The target was a bacterial lipoyl-binding domain-containing protein.

Target sequence: MAQVEGINLPDELYYQPDDHLWVRMDGTRASVGLDDLAQRSAGTVNAVRLKPPGRSIAKGKTFGTMEAGKYVGPFRAPIAGQVIEINAEVMSQPGLLNSDPYGKGWLILIEPENAARDLPDLVHGNATQTWLEKTIADWRKRGLLKG

Starting binder sequence: SKKKKNKLENLKDQLEQFEDFYEEFLEDDDDEDEEIDVEELMRRFVIQVLKELIEINKSAKKELSYYIKKVKEEDPDPLEYFEKLKEIIEEYLQ

Predicted starting complex, target first:
């Protein structure tokens, strides 16, 4: 568990370092959500929109959007694959991204096209703690974090 | 002040990132994007940036509130607003 000042990033997850989306691998499938640091910086999430499942999506392509108190923008796929499920609960209850970002706040379920190609670009394992520390220090200098 | 400068630099970065997203969206001719109204999202993003600029420089509230009203009432050219916001941010950074 990577942890700084009450912000938690589980070590077993993979993190897209620019978009702050986590990836949880589970066999041939992966779930995707917004990490604890990003949800705190964005503030209260007011709307989540997700594209319908069924199509394959390339890495970096938009699969949805978020509207929060301090952020409006896209969710970009951290890995390529077929989107096989979306979380309807977060679209009806967007605050789940704030209250349970690693559980009920998940966004999409992907069947990866090529995990071996895509996962090495993500932060994972022992690197997570160092990355979190550097990111928090940088974001505080930039005014992206309150307190 | 440094705090005001840092917030402006963050807005500049957010604007650049959103502009990149918008340009990529225009290149992606995918008919199944019915759930994402990029023009409405652009309007909301521009309004959010303008509101943050008002918080940073309250003396500009009247002028920036006018732009918020225009974005809500018109069908704006997104590139025009991206350039306008960049100009305002650069002016405030000086």
């Amino acid at each position: 568990m990577a942890q700084v000042e009450g912000i938690n990033l589980p070590d077993e997850l993979y993190y897209q370092p620019d978009d702050h989306l986590w990836v949880r691998m589970d066999g041939t499938r992966a779930s995707v959500g917004l990490d604890d640091l990003a949800q705190r910086s964005a503030g209260t999430v007011n709307a989540v929109r997700l594209k319908p499942p069924g199509r394959s999506i390339a890495k970096g392509k938009t699969f949805g959007t978020m509207e929060a108190g301090k952020y409006v923008g896209p969710f970009r796929a951290p890995i390529a694959g077929q989107v096989i499920e979306i979380n309807a609960e977060v679209m009806s209850q967007p605050g789940l991204l704030n209250s349970d970002p690693y559980g009920k706040g998940w966004l999409i379920l992907i069947e990866p096209e090529n995990a071996a190609r895509d996962l090495p670009d993500l932060v994972h394992g022992n690197a997570t703690q160092t990355w979190l520390e550097k990111t928090i220090a940088d974001w505080r200098k930039r005014g992206l974090l309150k307190g | 002040s440094k705090k005001k400068k840092n917030k402006l630099e963050n807005l500049k970065d957010q604007l650049e990132q959103f502009e990149d997203f918008y340009e990529e969206f225009l290149e992606d001719d995918d008919d199944e994007d019915e759930e994402i109204d990029v023009e409405e999202l652009m309007r909301r993003f521009v309004i959010q940036v303008l509101k943050e600029l008002i918080e940073i420089n309250k003396s500009a509230k009247k002028e920036l509130s006018y732009y918020i009203k225009k974005v809500k009432e018109e069908d704006p050219d997104p590139l025009e607003y991206f350039e306008k916001l960049k100009e305002i941010i650069e002016e405030y950074l000086q």

All structures were predicted, and each verdict on whether a change helped, hurt or spared binding came from computation rather than measurement.

## Round 1: Positions 7 and 45

The starting binder, the first parent, was changed from K to P at position 7 and F to Y at position 45. The variant ranked lower and could not be placed reliably on the target. In the parent, K7 had no lasting contact and F45 only grazed target V72. Proline may have disturbed the first helix, or the tyrosine hydroxyl may have suited a nonpolar site poorly.

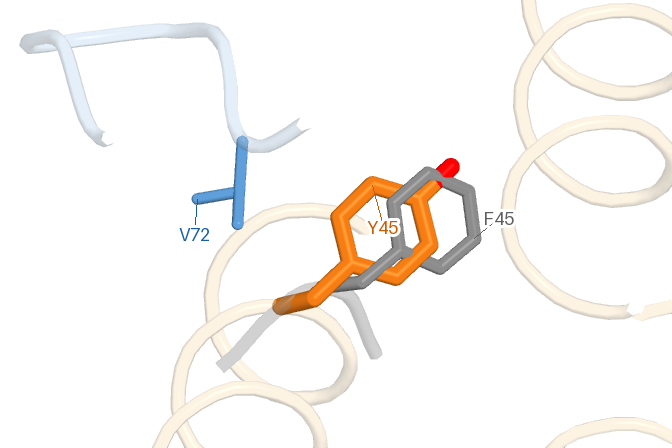
F to Y at position 45 beside target V72, with the old side chain in gray, the new one in orange and the target in blue. Dashes in these pictures mark polar contacts in a single prediction; the text goes by what most predictions agree on, which may be fewer bonds.

## Round 2: Position 36

Changing I to M at position 36 made the design less likely to bind, by the model. This loop isoleucine had rested against target K51, G64 and T65, whereas the variant had no dependable binding geometry. A branched side chain may have steadied the loop better than flexible methionine.

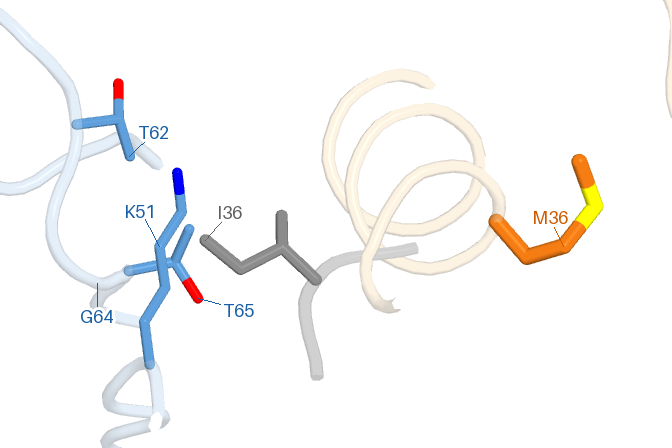
I to M at position 36, overlaid on the parent's pose, with target K51, T62, G64 and T65.

## Round 3: Positions 24 and 35

With E to N at position 24 and E to R at position 35, the modelled interface deteriorated and the binder's placement became uncertain. E24 had formed a salt bridge with target R76, and E35 had lain against target P52. Both changes removed negative charge near basic target residues, so either could have been responsible.

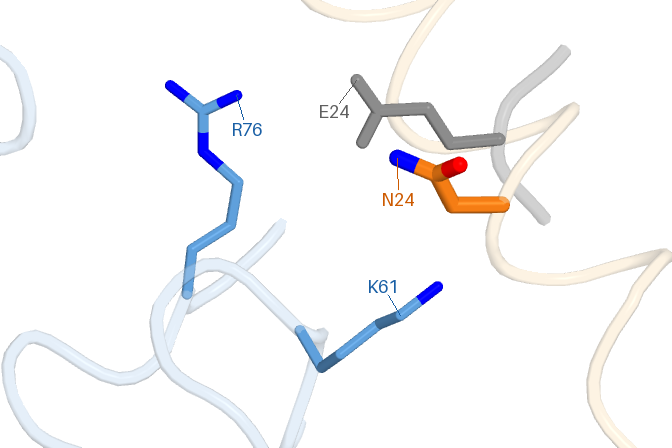
E to N at position 24 near target K61 and R76.

## Round 4: Positions 35 and 45

E to D at position 35, together with F to Y at position 45, was expected to reduce affinity. No trustworthy complex emerged. Aspartate kept the charge but offered less side chain to lay against target P52, while tyrosine again put a hydroxyl near target V72. Their effects could not be separated.

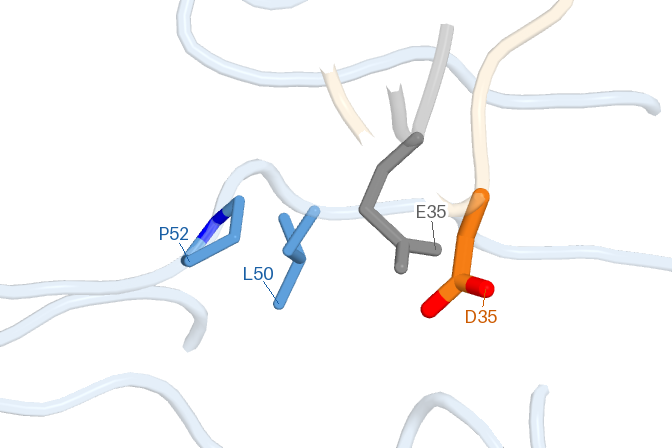
E to D at position 35 near target L50 and P52.

## Round 5: Position 19

A change of E to L at position 19 left the rank about the same. Neither side chain kept contact with the target, which probably explained the tolerance. The parent was retained.

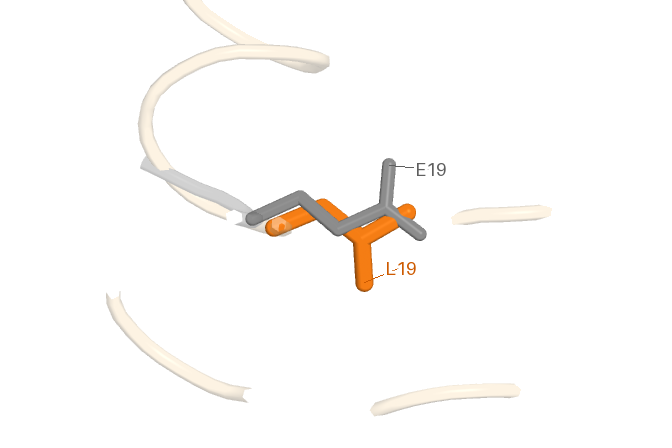
E to L at position 19, with no target residue close enough to draw.

## Round 6: Positions 7 and 10

The combination of K to Y at position 7 and N to Q at position 10 ranked lower. N10 had sat against target L144, while K7 had no regular partner. Extra bulk on this face of the first helix may have interfered, but the variant's placement was too uncertain to tell.

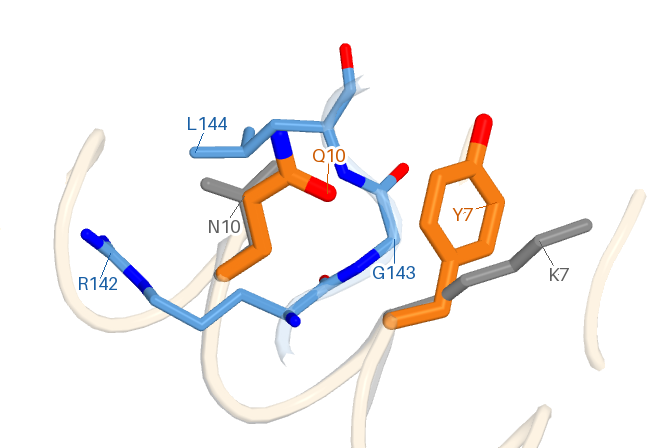
K to Y at position 7 and N to Q at position 10, overlaid on the parent's pose, with target R142, G143 and L144.

## Round 7: Positions 10, 24, 30 and 32

This round combined N to R at position 10, E to Q at position 24, D to E at position 30 and E to K at position 32. By the model, binding became less likely, and no clear arrangement was found. In the parent, N10 had touched target L144, E24 had paired with target R76, and D30 and E32 with target R55. The shift toward positive charge plausibly worked against these arginines, though no single change could be blamed.

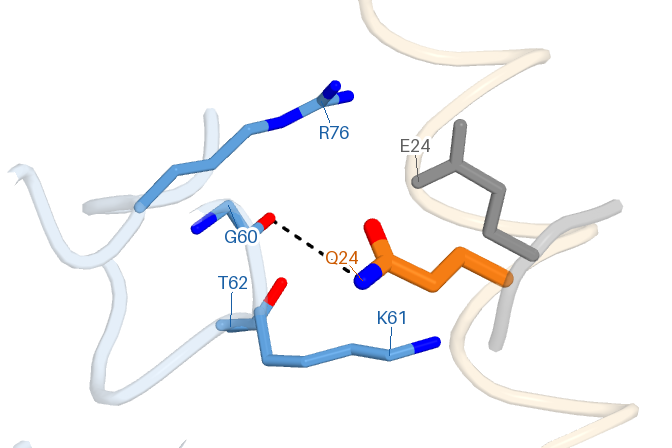
E to Q at position 24 near target G60, K61, T62 and R76.

## Round 8: Position 52

Changing E to A at position 52 was expected to leave affinity roughly unchanged. Neither residue engaged the target consistently. Contacts appeared elsewhere, from binder F18, F21 and E24 to target V72, T65 and T62 respectively, but brought no advantage, and the parent stayed.

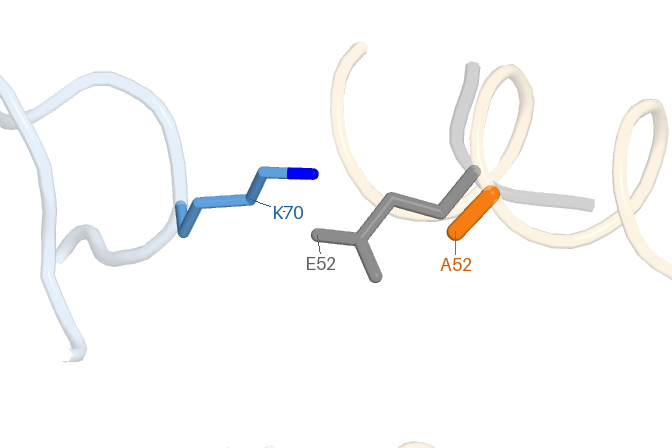
E to A at position 52 near target K70.

## Round 9: Position 35

The modelled interface deteriorated when E was changed to K at position 35. Glutamate had leaned on target P52, and the lysine variant could not be positioned with confidence. Repulsion from nearby target K51 and R55 was a plausible cause, consistent with the result for arginine. Charge would not explain the aspartate variant, but that had carried another change.

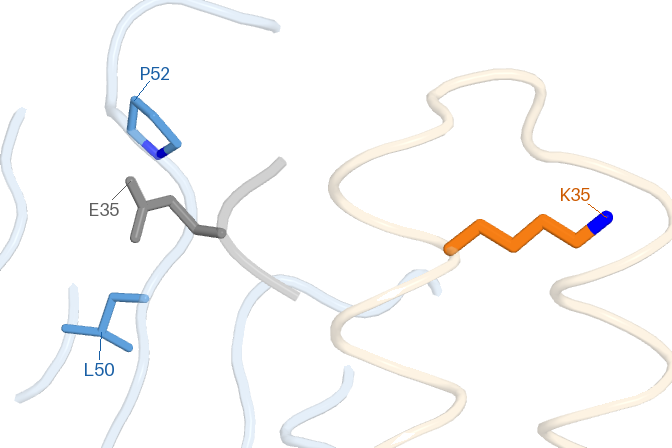
E to K at position 35, overlaid on the parent's pose, with target L50 and P52.

## Round 10: Positions 32 and 36

E to D at position 32 and I to M at position 36 together ranked about level with the parent and were not kept. D32 preserved the salt bridge to target R55, while its packing moved from that residue to K51 and P52. M36 still met target K51 and G64, but touched T62 instead of T65. Since methionine alone had ranked lower, the aspartate apparently compensated, perhaps by reseating the loop.

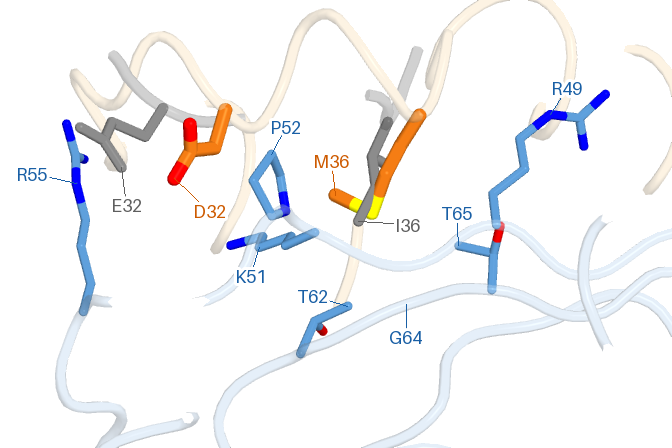
E to D at position 32 and I to M at position 36, with target R49, K51, P52, R55, T62, G64 and T65.

## Round 11: Positions 7, 13, 14 and 60

The changes were K to E at position 7, D to E at position 13, Q to R at position 14 and A to H at position 60. The variant ranked higher and became the parent. E13 maintained the salt bridge to target R142, and R14 brushed target K70, where glutamine had made no lasting contact. Positions 7 and 60 had no regular partners before or after. Elsewhere, binder F18 settled against target V72 and G73, and the backbone of binder D30 hydrogen-bonded to target R55. The gain could be credited only to the whole set.

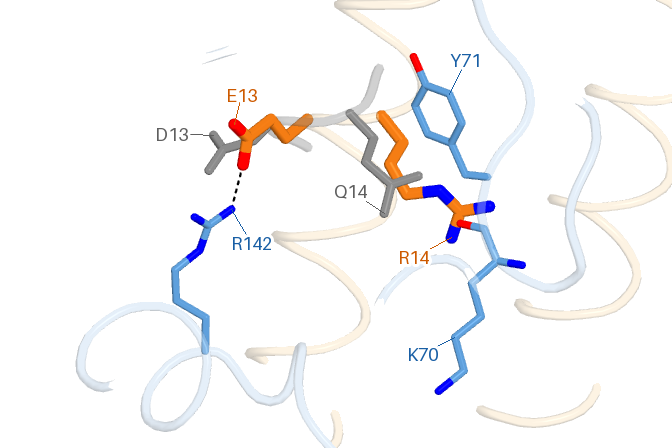
D to E at position 13 and Q to R at position 14, with target K70, Y71 and R142.

## Round 12: Positions 48 and 52

With Q to V at position 48 and E to I at position 52, the modelled interface improved greatly, and both were carried forward. Q48 had hydrogen-bonded to the backbone of target G69, whereas V48 nestled against target K70 and V72. I52 only skimmed K70. Nonpolar contact with valine and the lysine's carbon chain seemed to outweigh the lost hydrogen bond. The gain came despite losing the F18–G73 and D30–R55 contacts and a salt bridge from binder D31 to target K51.

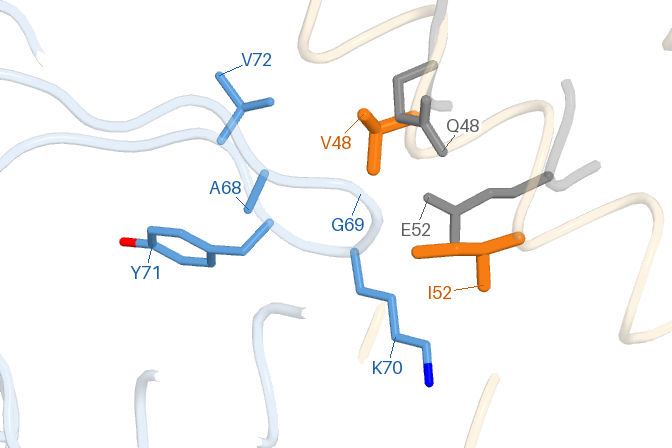
Q to V at position 48 and E to I at position 52, with target A68, G69, K70, Y71 and V72.

## Round 13: Position 52

After I was changed to Q at position 52, the design was about as likely to bind, by the model, and the parent was kept. Both residues made only glancing contact with target K70. Together with the earlier tolerance of alanine, this pointed to V48 as the main source of the previous gain.

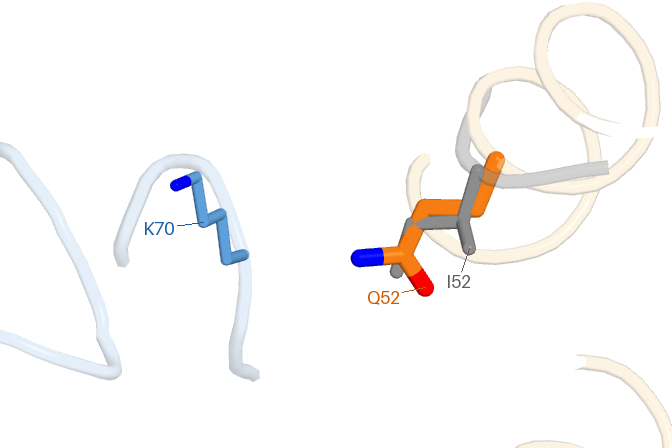
I to Q at position 52 beside target K70.

## Round 14: Position 7

Changing E to Y at position 7 was expected to reduce affinity sharply. In the current parent, E7 lightly touched target R142 and G143, and tyrosine did the same, so the contacts did not explain the drop. Lost negative charge near R142 or added bulk may have mattered.

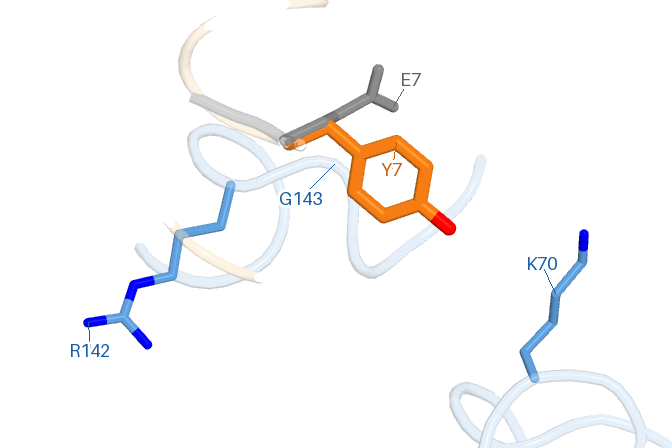
E to Y at position 7 near target K70, R142 and G143.

## Round 15: Position 45

Made alone, F to Y at position 45 ranked far lower. Both rings lay against target V72, but with tyrosine, binder V48 lost its contact there. The hydroxyl may have disrupted this nonpolar cluster, which would also fit rounds 1 and 4.

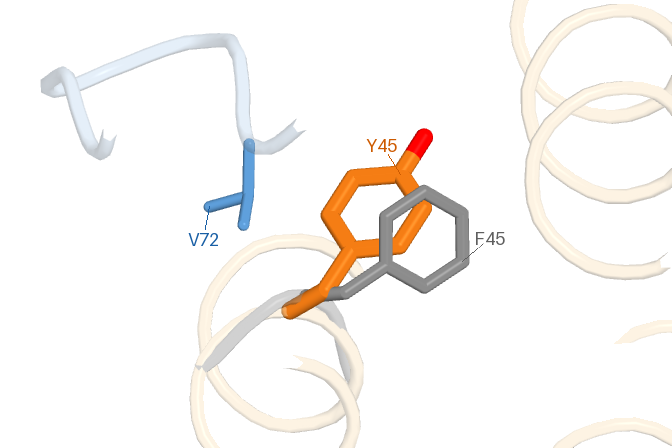
F to Y at position 45 beside target V72.

## Round 16: Position 18

The modelled interface deteriorated markedly with F to L at position 18. Leucine actually made fuller contact with target V72, and binder E7 and R14 gained contacts with target K70 and Y71. However, binder F21 slipped off target T62, and V48 left V72. The phenylalanine ring may have mattered chiefly by holding its neighbors in place.

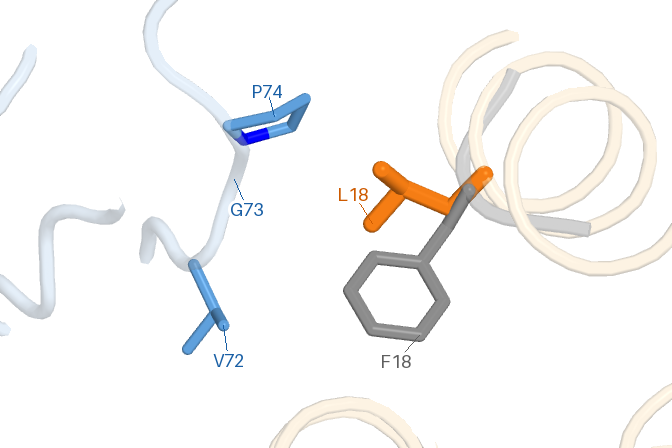
F to L at position 18 near target V72, G73 and P74.

## Round 17: Position 10

A change of N to T at position 10 was expected to enhance affinity, and it was kept. Like asparagine in the parent, threonine hydrogen-bonded to target R142 and touched L144, but it also packed against R142. Binder D33 gained packing against target K51 as well. A compact side chain with both a hydroxyl and a methyl group seemed to suit this partly polar site, where longer glutamine and arginine had appeared only in lower-ranked combinations.

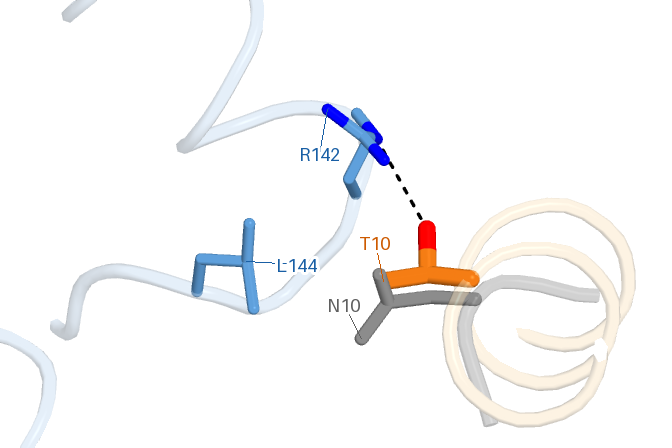
N to T at position 10 beside target R142 and L144.

## The resulting design

The best design combined the changes from rounds 11, 12 and 17. It ranked far higher than the start, with a confidently predicted interface.

Final binder sequence: SKKKKNELETLKERLEQFEDFYEEFLEDDDDEDEEIDVEELMRRFVIVVLKILIEINKSHKKELSYYIKKVKEEDPDPLEYFEKLKEIIEEYLQ

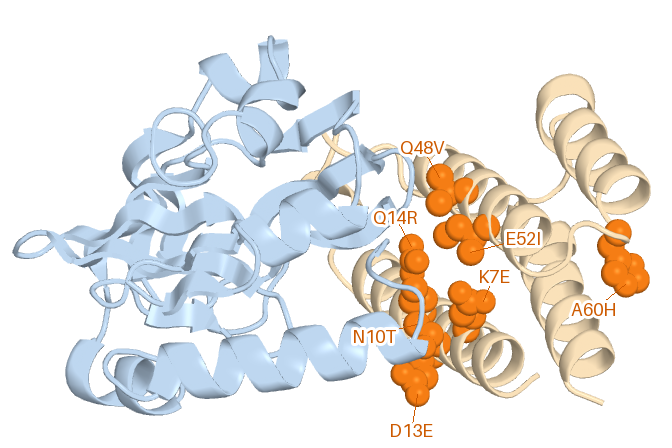
The final complex, with the target in pale blue, the binder in pale orange and side chains that differ from the start as orange spheres.

The predictions favored a nonpolar center surrounded by acidic residues. Around target V72, they favored binder F18, F45 and V48 alongside L41, with F21 covering target T62 and P74 and I36 against K51, G64 and T65. At the edges, binder E13, E24 and D33 paired with target R142, R76 and K51, although these pairs were never tested singly. Position 10 did best with a small hydrogen-bonding side chain, and glutamate was preferred to lysine at 35 and to tyrosine at 7. Positions 19 and 52 were tolerant.

The predictions argued against a hydroxyl on the ring at 45, leucine in place of the ring at 18, methionine alone at 36, and added positive charge in the acidic loop.